A phenylalanine on a loop of the target, an iron-sulfur binding oxidoreductase from Cucumis, lies against the CDR1 and framework of the starting nanobody. All structures here are computed, and each gain or loss in binding reflects how a structure prediction rates the interface, not a measurement.

Target: MSSDFGEHVGEHAGRKYQFRSGGAFRSIDNCAKDRVVVEIATWSLTVVSEKLQVELKLRAVVAAAIALFTKGKLYRFKIQVDAKTNCGSSVQTYDVEVWIPLVGKWEVRSHRLCS

Starting nanobody: EVQLVESGGGLVQPGGSLRLSCAASGSEILTVAPAWYRQAPGKGRELVAGIDMSEPGDYADSVKGRFTISRDNAKNTLYLQMNSLRPEDTAVYYCAFWATYFNEDIEYHYWGQGTLVTVSS

Folding the sequences together gives this model.
């Protein structure tokens, strides 16, 4: 449930209340401390870990962005992880894209090891 | 708090037309990805029409060419023009959108209360 909404034409420096198109990405400031971002990123690592058969533990969300769509929302994360491999543990970074639909299951749409 | 007022539903014969309206007001808020959904008895909600910048004509296949989504930003109102209505269009229609407060990073999704459209002989 949202809070109150008022008329702020002058305060918004040219902004008006209006319906805007979906699909534009915006960066999430302070993403490493954002509880929702960390929750979704952590979930995505369970999916990626299962697909790769590698134990991945969240180290930090380095960057995050979100786009809102009529059918759901799409997150893009850059996630630093501790990866447990045959040769021991290493620090890796993944780009992960997560779709969260209004109706239906969460989906990891892509994942990519950056280095 | 965001307030939504939906209107324009009713009983109409097959082949008829209706125009649904959804007016948003309330708190200082940005509204994004506006859409109309519908829910027929015993079924889940489905997207009917929406406005996403990355997709041309975000319409359900079953309504393409018959329904048109539009917006009037001066009135902060979303419309659904429904032409050539069919019995299978009978449903409760919902206005929906994401909203975030100016300078906030939290997104909320809102549904209207719904307006009933009945298409029958």
């Amino acid at each position: 449930m949202s809070s109150d909404f008022g008329e702020h034409v002058g305060e918004h420096a040219g902004r008006k209340y209006q319906f805007r198109s979906g699909g534009a990405f915006r960066s999430i400031d302070n993403c490493a401390k954002d509880r929702v971002v960390v929750e979704i990123a952590t979930w995505s690592l369970t999916v990626v870990s299962e697909k790769l058969q590698v134990e991945l533990k969240l180290r930090a969300v380095v960057a995050a962005a979100i786009a809102l769509f009529t059918k759901g929302k799409l997150y893009r994360f850059k996630i630093q992880v501790d990866a447990k491999t045959n040769c021991g543990s290493s620090v890796q970074t993944y780009d992960v894209e997560v779709w969260i639909p209004l109706v239906g299951k969460w989906e990891v749409r892509s994942h990519r090891l950056c280095s | 708090e965001v307030q939504l007022v939906e209107s324009g539903g009713g009983l109409v014969q097959p082949g008829g037309s209706l125009r649904l309206s959804c007016a948003a007001s309330g708190s200082e808020i940005l509204t994004v990805a506006p859409a109309w959904y519908r829910q027929a008895p015993g079924k889940g909600r489905e997207l009917v029409a929406g406005i996403d910048m990355s997709e041309p004509g975000d319409y359900a296949d079953s309504v393409k060419g018959r329904f048109t989504i539009s917006r009037d930003n001066a009135k902060n109102t979303l419309y659904l023009q429904m032409n050539s209505l069919r019995p299978e269009d009978t449903a409760v229609y919902y206005c929906a959108f994401w909203a975030t407060y100016f300078n906030e990073d939290i997104e909320y999704h809102y549904w209207g209360q719904g307006t009933l459209v009945t298409v029958s002989s």

Numbering runs sequentially along each chain, with no antibody scheme. The phenylalanine is target F19, in a loop that pairs backbone to backbone with CDR1 and CDR2. Each round alters the parent sequence, meaning the best design so far, and is compared with it. Changed residues always belong to the binder.

Round 1 is T31H/D52S/Y101T. T31 packs on target F19 and hydrogen bonds to the Q18 and R20 backbone, D52 bonds to target T70, and Y101 has no steady contact. Computed binding goes down sharply, and the variant has no reliable pose. A bulky ring at 31 or the shorter side chain at 52 could be responsible.

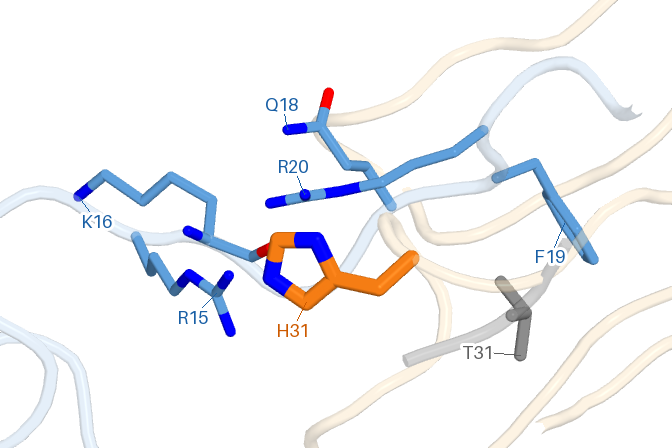
T31H overlaid on the parent pose near target Q18, F19 and R20, with the old side chain gray, the new one orange and the target blue. In every panel, a dashed line is a polar contact in that particular model; only those that persist from model to model count as bonds in the text.

Round 2 tries T31Y/P34H/Y108F. T31 and P34 both rest on target F19, while Y108 grazes target M1. The result is a much poorer predicted binder that cannot be placed with confidence. The larger rings may crowd F19.

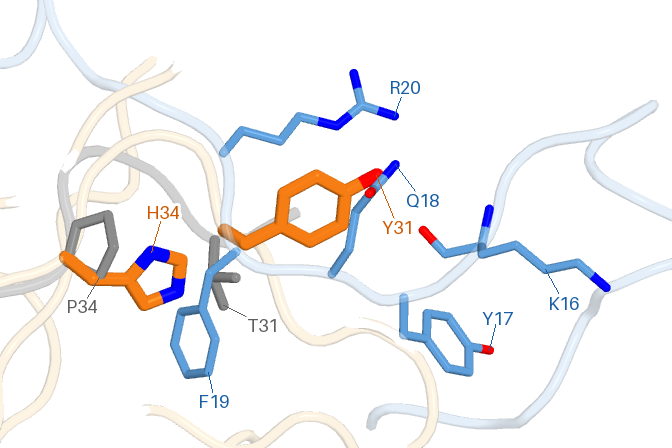
T31Y and P34H overlaid on the parent pose near target Q18, F19 and R20.

In round 3, E28H/V32Q/E107Q, E28 bonds to target H12, V32 packs on target L68, and E107 forms a salt bridge with target R26. Computed binding drops steeply, leaving the pose uncertain. Neutralizing E107 and putting a polar group against L68 are both plausible costs.

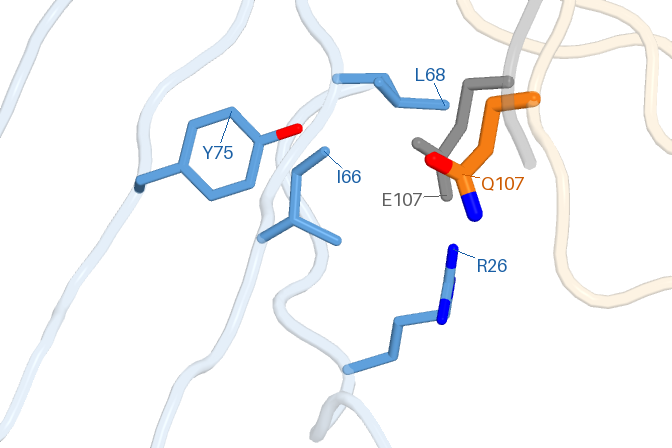
E107Q overlaid on the parent pose near target R26, I66, L68 and Y75.

Round 4, G26A/S27N, alters CDR1 residues with no steady hold on the target. It gives a far poorer predicted binder with no dependable pose, which the contacts do not explain.

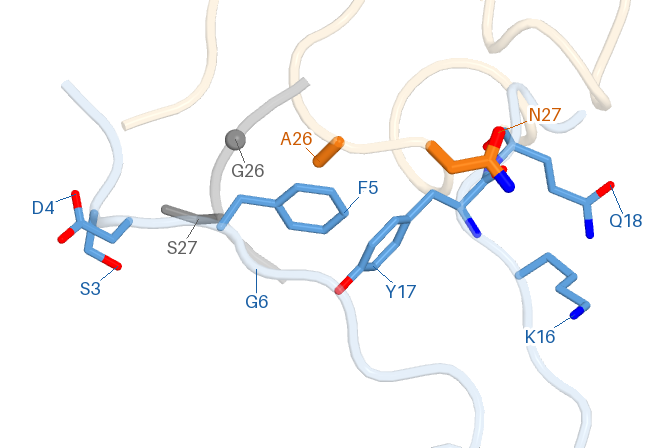
G26A and S27N overlaid on the parent pose near target K16, Y17 and Q18.

Round 5 combines I29L/E107I/H109D. I29 brushes target Y17, E107 pairs with target R26, and H109 packs on target L102. Computed binding goes far down, and no clear pose emerges. Isoleucine cannot form the salt bridge, and aspartate probably makes a poor neighbour for leucine.

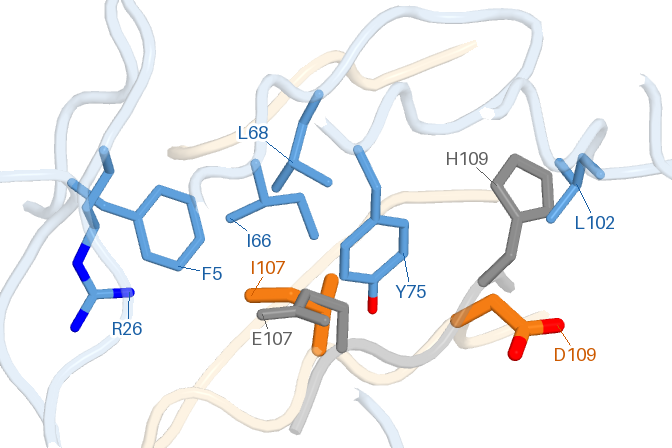
E107I and H109D with target R26, I66, L68 and L102.

Round 6 makes L30N/T31I. L30 packs on target R20, and T31 lies on target F19 between its bonds to the loop backbone. This is a better predicted binder, and it becomes the parent sequence. N30 hydrogen bonds to R20, and I31 keeps the F19 packing and the R20 backbone bond, though not the bond to Q18. Elsewhere, binder E107 gains a salt bridge to target K73 and a bond to Y75, while binder F97 leaves F19. An amide likely suits the arginine, and isoleucine offers the aromatic ring more hydrocarbon while keeping threonine's branched shape. Neither change is tested alone.

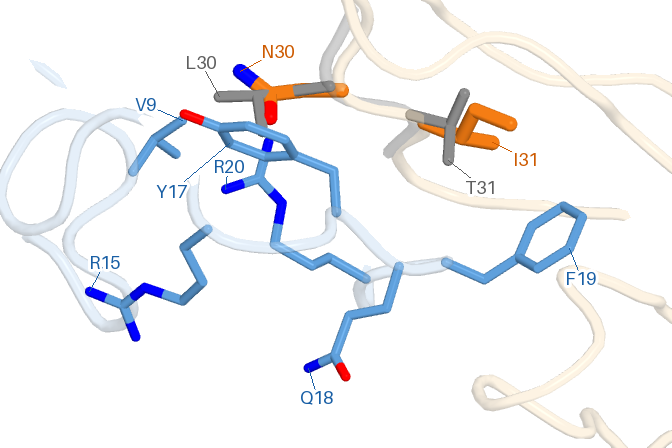
L30N and T31I with target Q18, F19 and R20.

Round 7 is N30I/P34E, where N30 bonds to target R20 and P34 packs on target F19. Computed binding falls a long way, with no trustworthy pose. Isoleucine has no side-chain group to bond with R20, and glutamate may bring an unwelcome charge to F19.

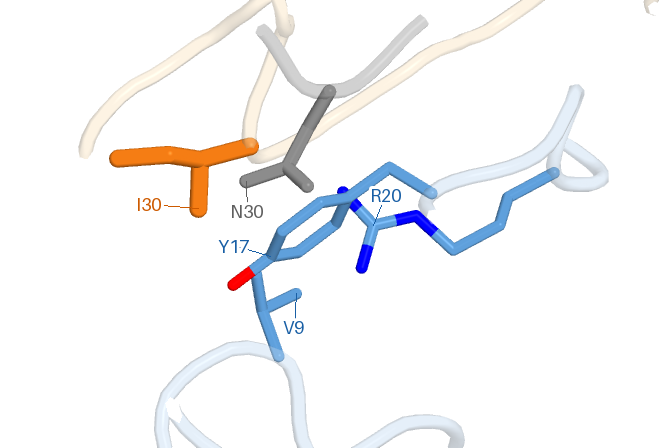
N30I overlaid on the parent pose near target Y17 and R20.

Round 8 brings I31V/D52S/F102M. I31 sits on target F19, D52 bonds to both the side chain and backbone of target T70, and F102 has no steady partner. The variant is a much poorer predicted binder. V31 still packs on F19 and pairs with the loop backbone, and M102 stays free. S52, however, only skims target S21 and G22, and binder I51 loses its backbone bond to G22. This points to the lost hold on T70 as the likeliest cause.

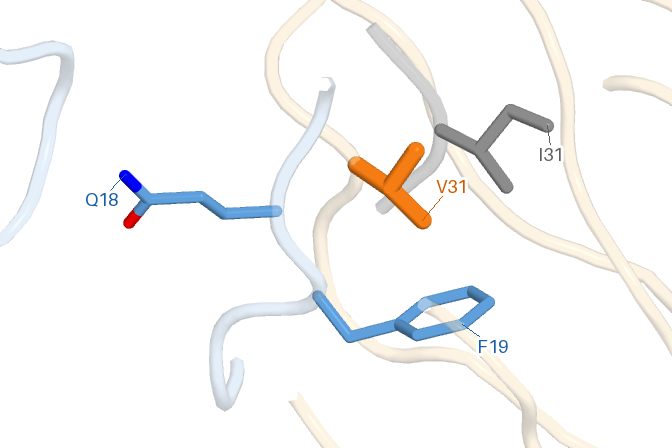
I31V with target Q18 and F19.

Round 9, S54N/F102L, replaces CDR2 and CDR3 residues that lack steady target contacts. Computed binding is essentially unchanged, and the parent sequence stays. The new side chains find no partner either, although binder D52 now packs on target G22. These positions seem to tolerate modest changes.

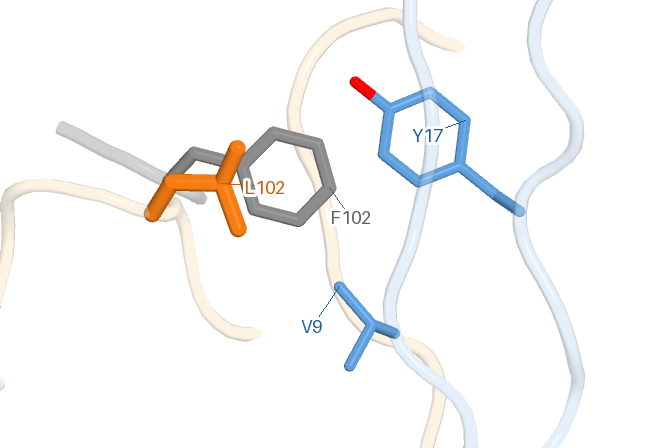
F102L with target V9 and Y17.

Round 10 tries N30R/I31L, at the residues holding target R20 and F19. Computed binding goes down heavily. The pose shifts, neither new residue keeps a steady contact, and binder A33 loses its backbone bond to R20. Arginine may be repelled by R20, and leucine, which branches farther from the backbone, may fit F19 less well.

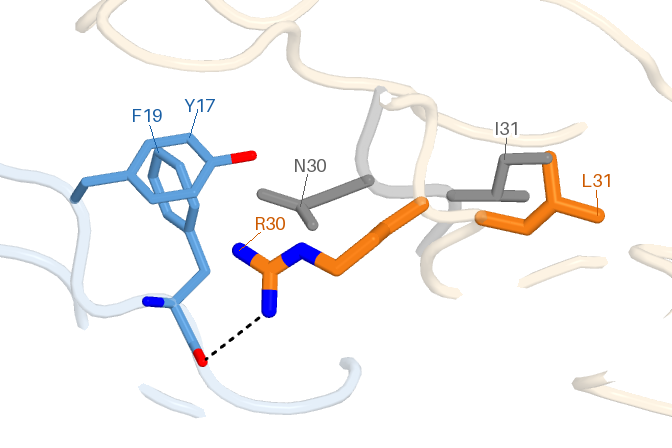
N30R and I31L with target Y17 and F19, the parent overlaid on the new pose.

In round 11, N30S/D52L/D105N, N30 bonds to target R20, D52 to target T70, and D105 forms a salt bridge with target R26. A far poorer predicted binder results, its placement uncertain. Each change could weaken a polar contact, so the cost cannot be assigned to one.

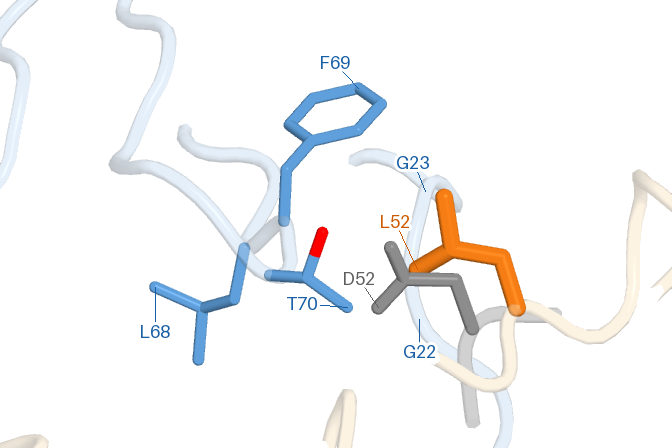
D52L with target G22, F69 and T70.

Round 12 is D52L/M53H/F102A. D52 holds target T70, M53 pairs with the target G22 backbone and packs on G23, and F102 is free. Computed binding goes down greatly, without a credible pose. Leucine's inability to replace the aspartate's hydrogen bonds is a likely factor.

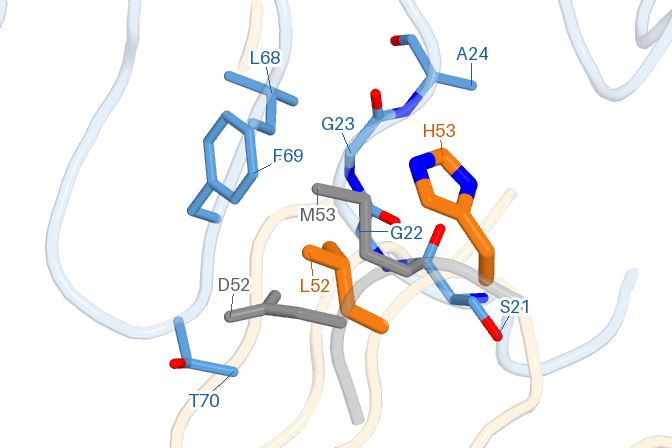
D52L and M53H overlaid on the parent pose near target G22, G23 and T70.

Round 13 pairs V32G/D52N, where V32 covers target L68 and D52 bonds to target T70. The design is a much poorer predicted binder and has no settled pose. Glycine removes the side chain that meets L68, and asparagine, despite its similar shape, may accept hydrogen bonds less well than aspartate.

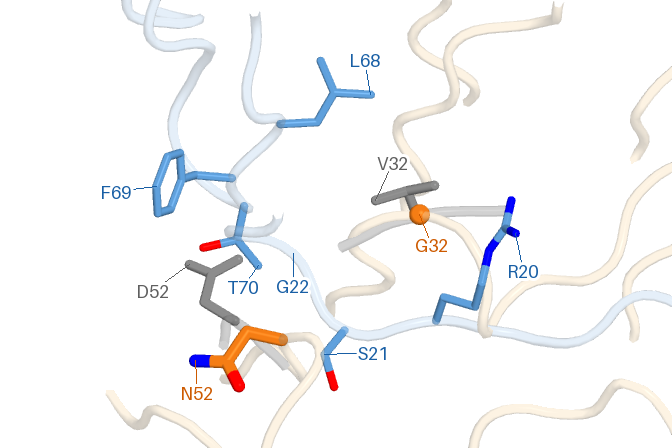
V32G and D52N overlaid on the parent pose near target L68, F69 and T70.

Round 14 makes S27V/A33P/G50L. S27 grazes target Y17, A33 pairs with the target R20 backbone and packs on F69 and T70, and G50 just reaches T70. Computed binding plunges, and the pose is unresolved. Proline lacks the backbone NH that the pairing may need, and leucine may crowd T70.

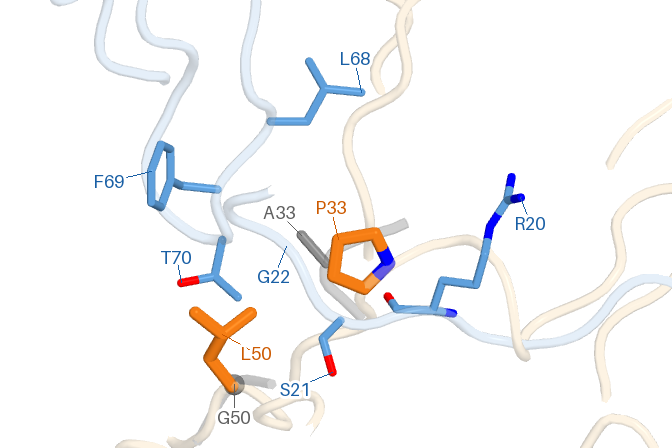
A33P and G50L overlaid on the parent pose near target R20, F69 and T70.

Round 15 is S27K/E107K. S27 brushes target Y17, while E107 bridges target R26 and K73, bonds to Y75 and packs on I66 and L68. This is a far poorer predicted binder. K27 still brushes Y17, but K107 has no steady contact, probably because the basic patch repels it.

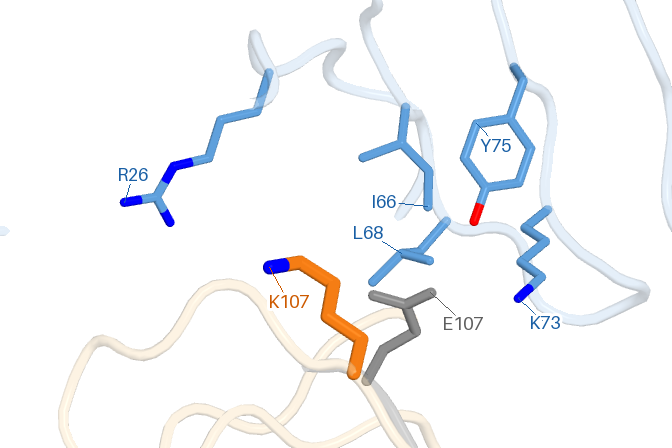
E107K with target R26, K73 and Y75.

Round 16 tries G26N/S27P/I29G. G26 has no steady contact, and S27 and I29 only graze target Y17. Computed binding goes up, and the changes are kept. The N26 backbone bonds to target Q18, G29 lightly touches Q18, and P27 is free. Binder I51 gains packing on target F5 and D105 bonds to the target D29 backbone, while P34 leaves F19 and E107 loses its bond to Y75. Proline and glycine may together reshape CDR1, but no single change can be credited.

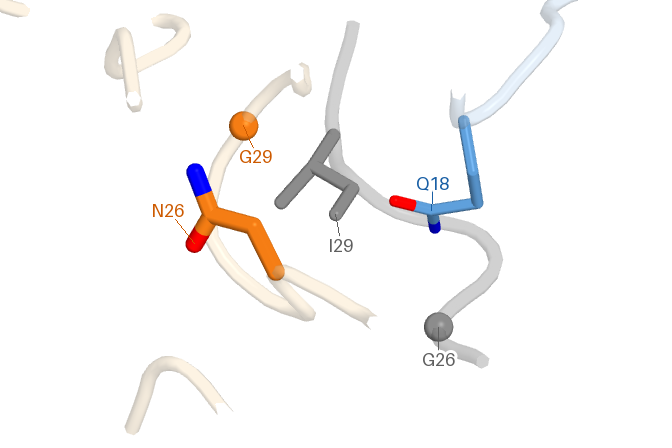
G26N and I29G with target Q18.

The best design overall is this one, carrying G26N/S27P/I29G/L30N/T31I. It is a far better predicted binder than the start, with a confidently modelled interface.

Final nanobody: EVQLVESGGGLVQPGGSLRLSCAASNPEGNIVAPAWYRQAPGKGRELVAGIDMSEPGDYADSVKGRFTISRDNAKNTLYLQMNSLRPEDTAVYYCAFWATYFNEDIEYHYWGQGTLVTVSS

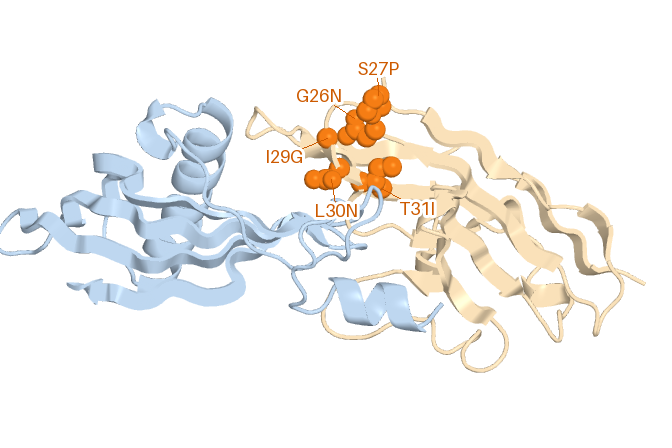
The final complex, with the target pale blue, the binder pale orange and the side chains that differ from the start as orange spheres.

The predictions favor a binder that pairs its backbone with target Q18, R20 and G22 through positions 31, 33, 51 and 53. Target F19 suits a branched hydrophobic residue such as isoleucine at 31, with asparagine at 30 beside target R20. Target T70 appears to want aspartate at 52, and the basic R26 and K73 want acidic partners at 105 and especially 107. Binder V32 and W98 cover target L68, and framework Y37 and R71 add hydrogen bonds, although only V32 among these is ever varied.

Positions 26 to 29 leave room for reshaping, but not every change there is tolerated. The predictions argue against rings or leucine at 31, arginine at 30, proline at 33, and loss of the acid at 52 or 107. Each of these appears only alongside other changes, so the warnings remain inferences.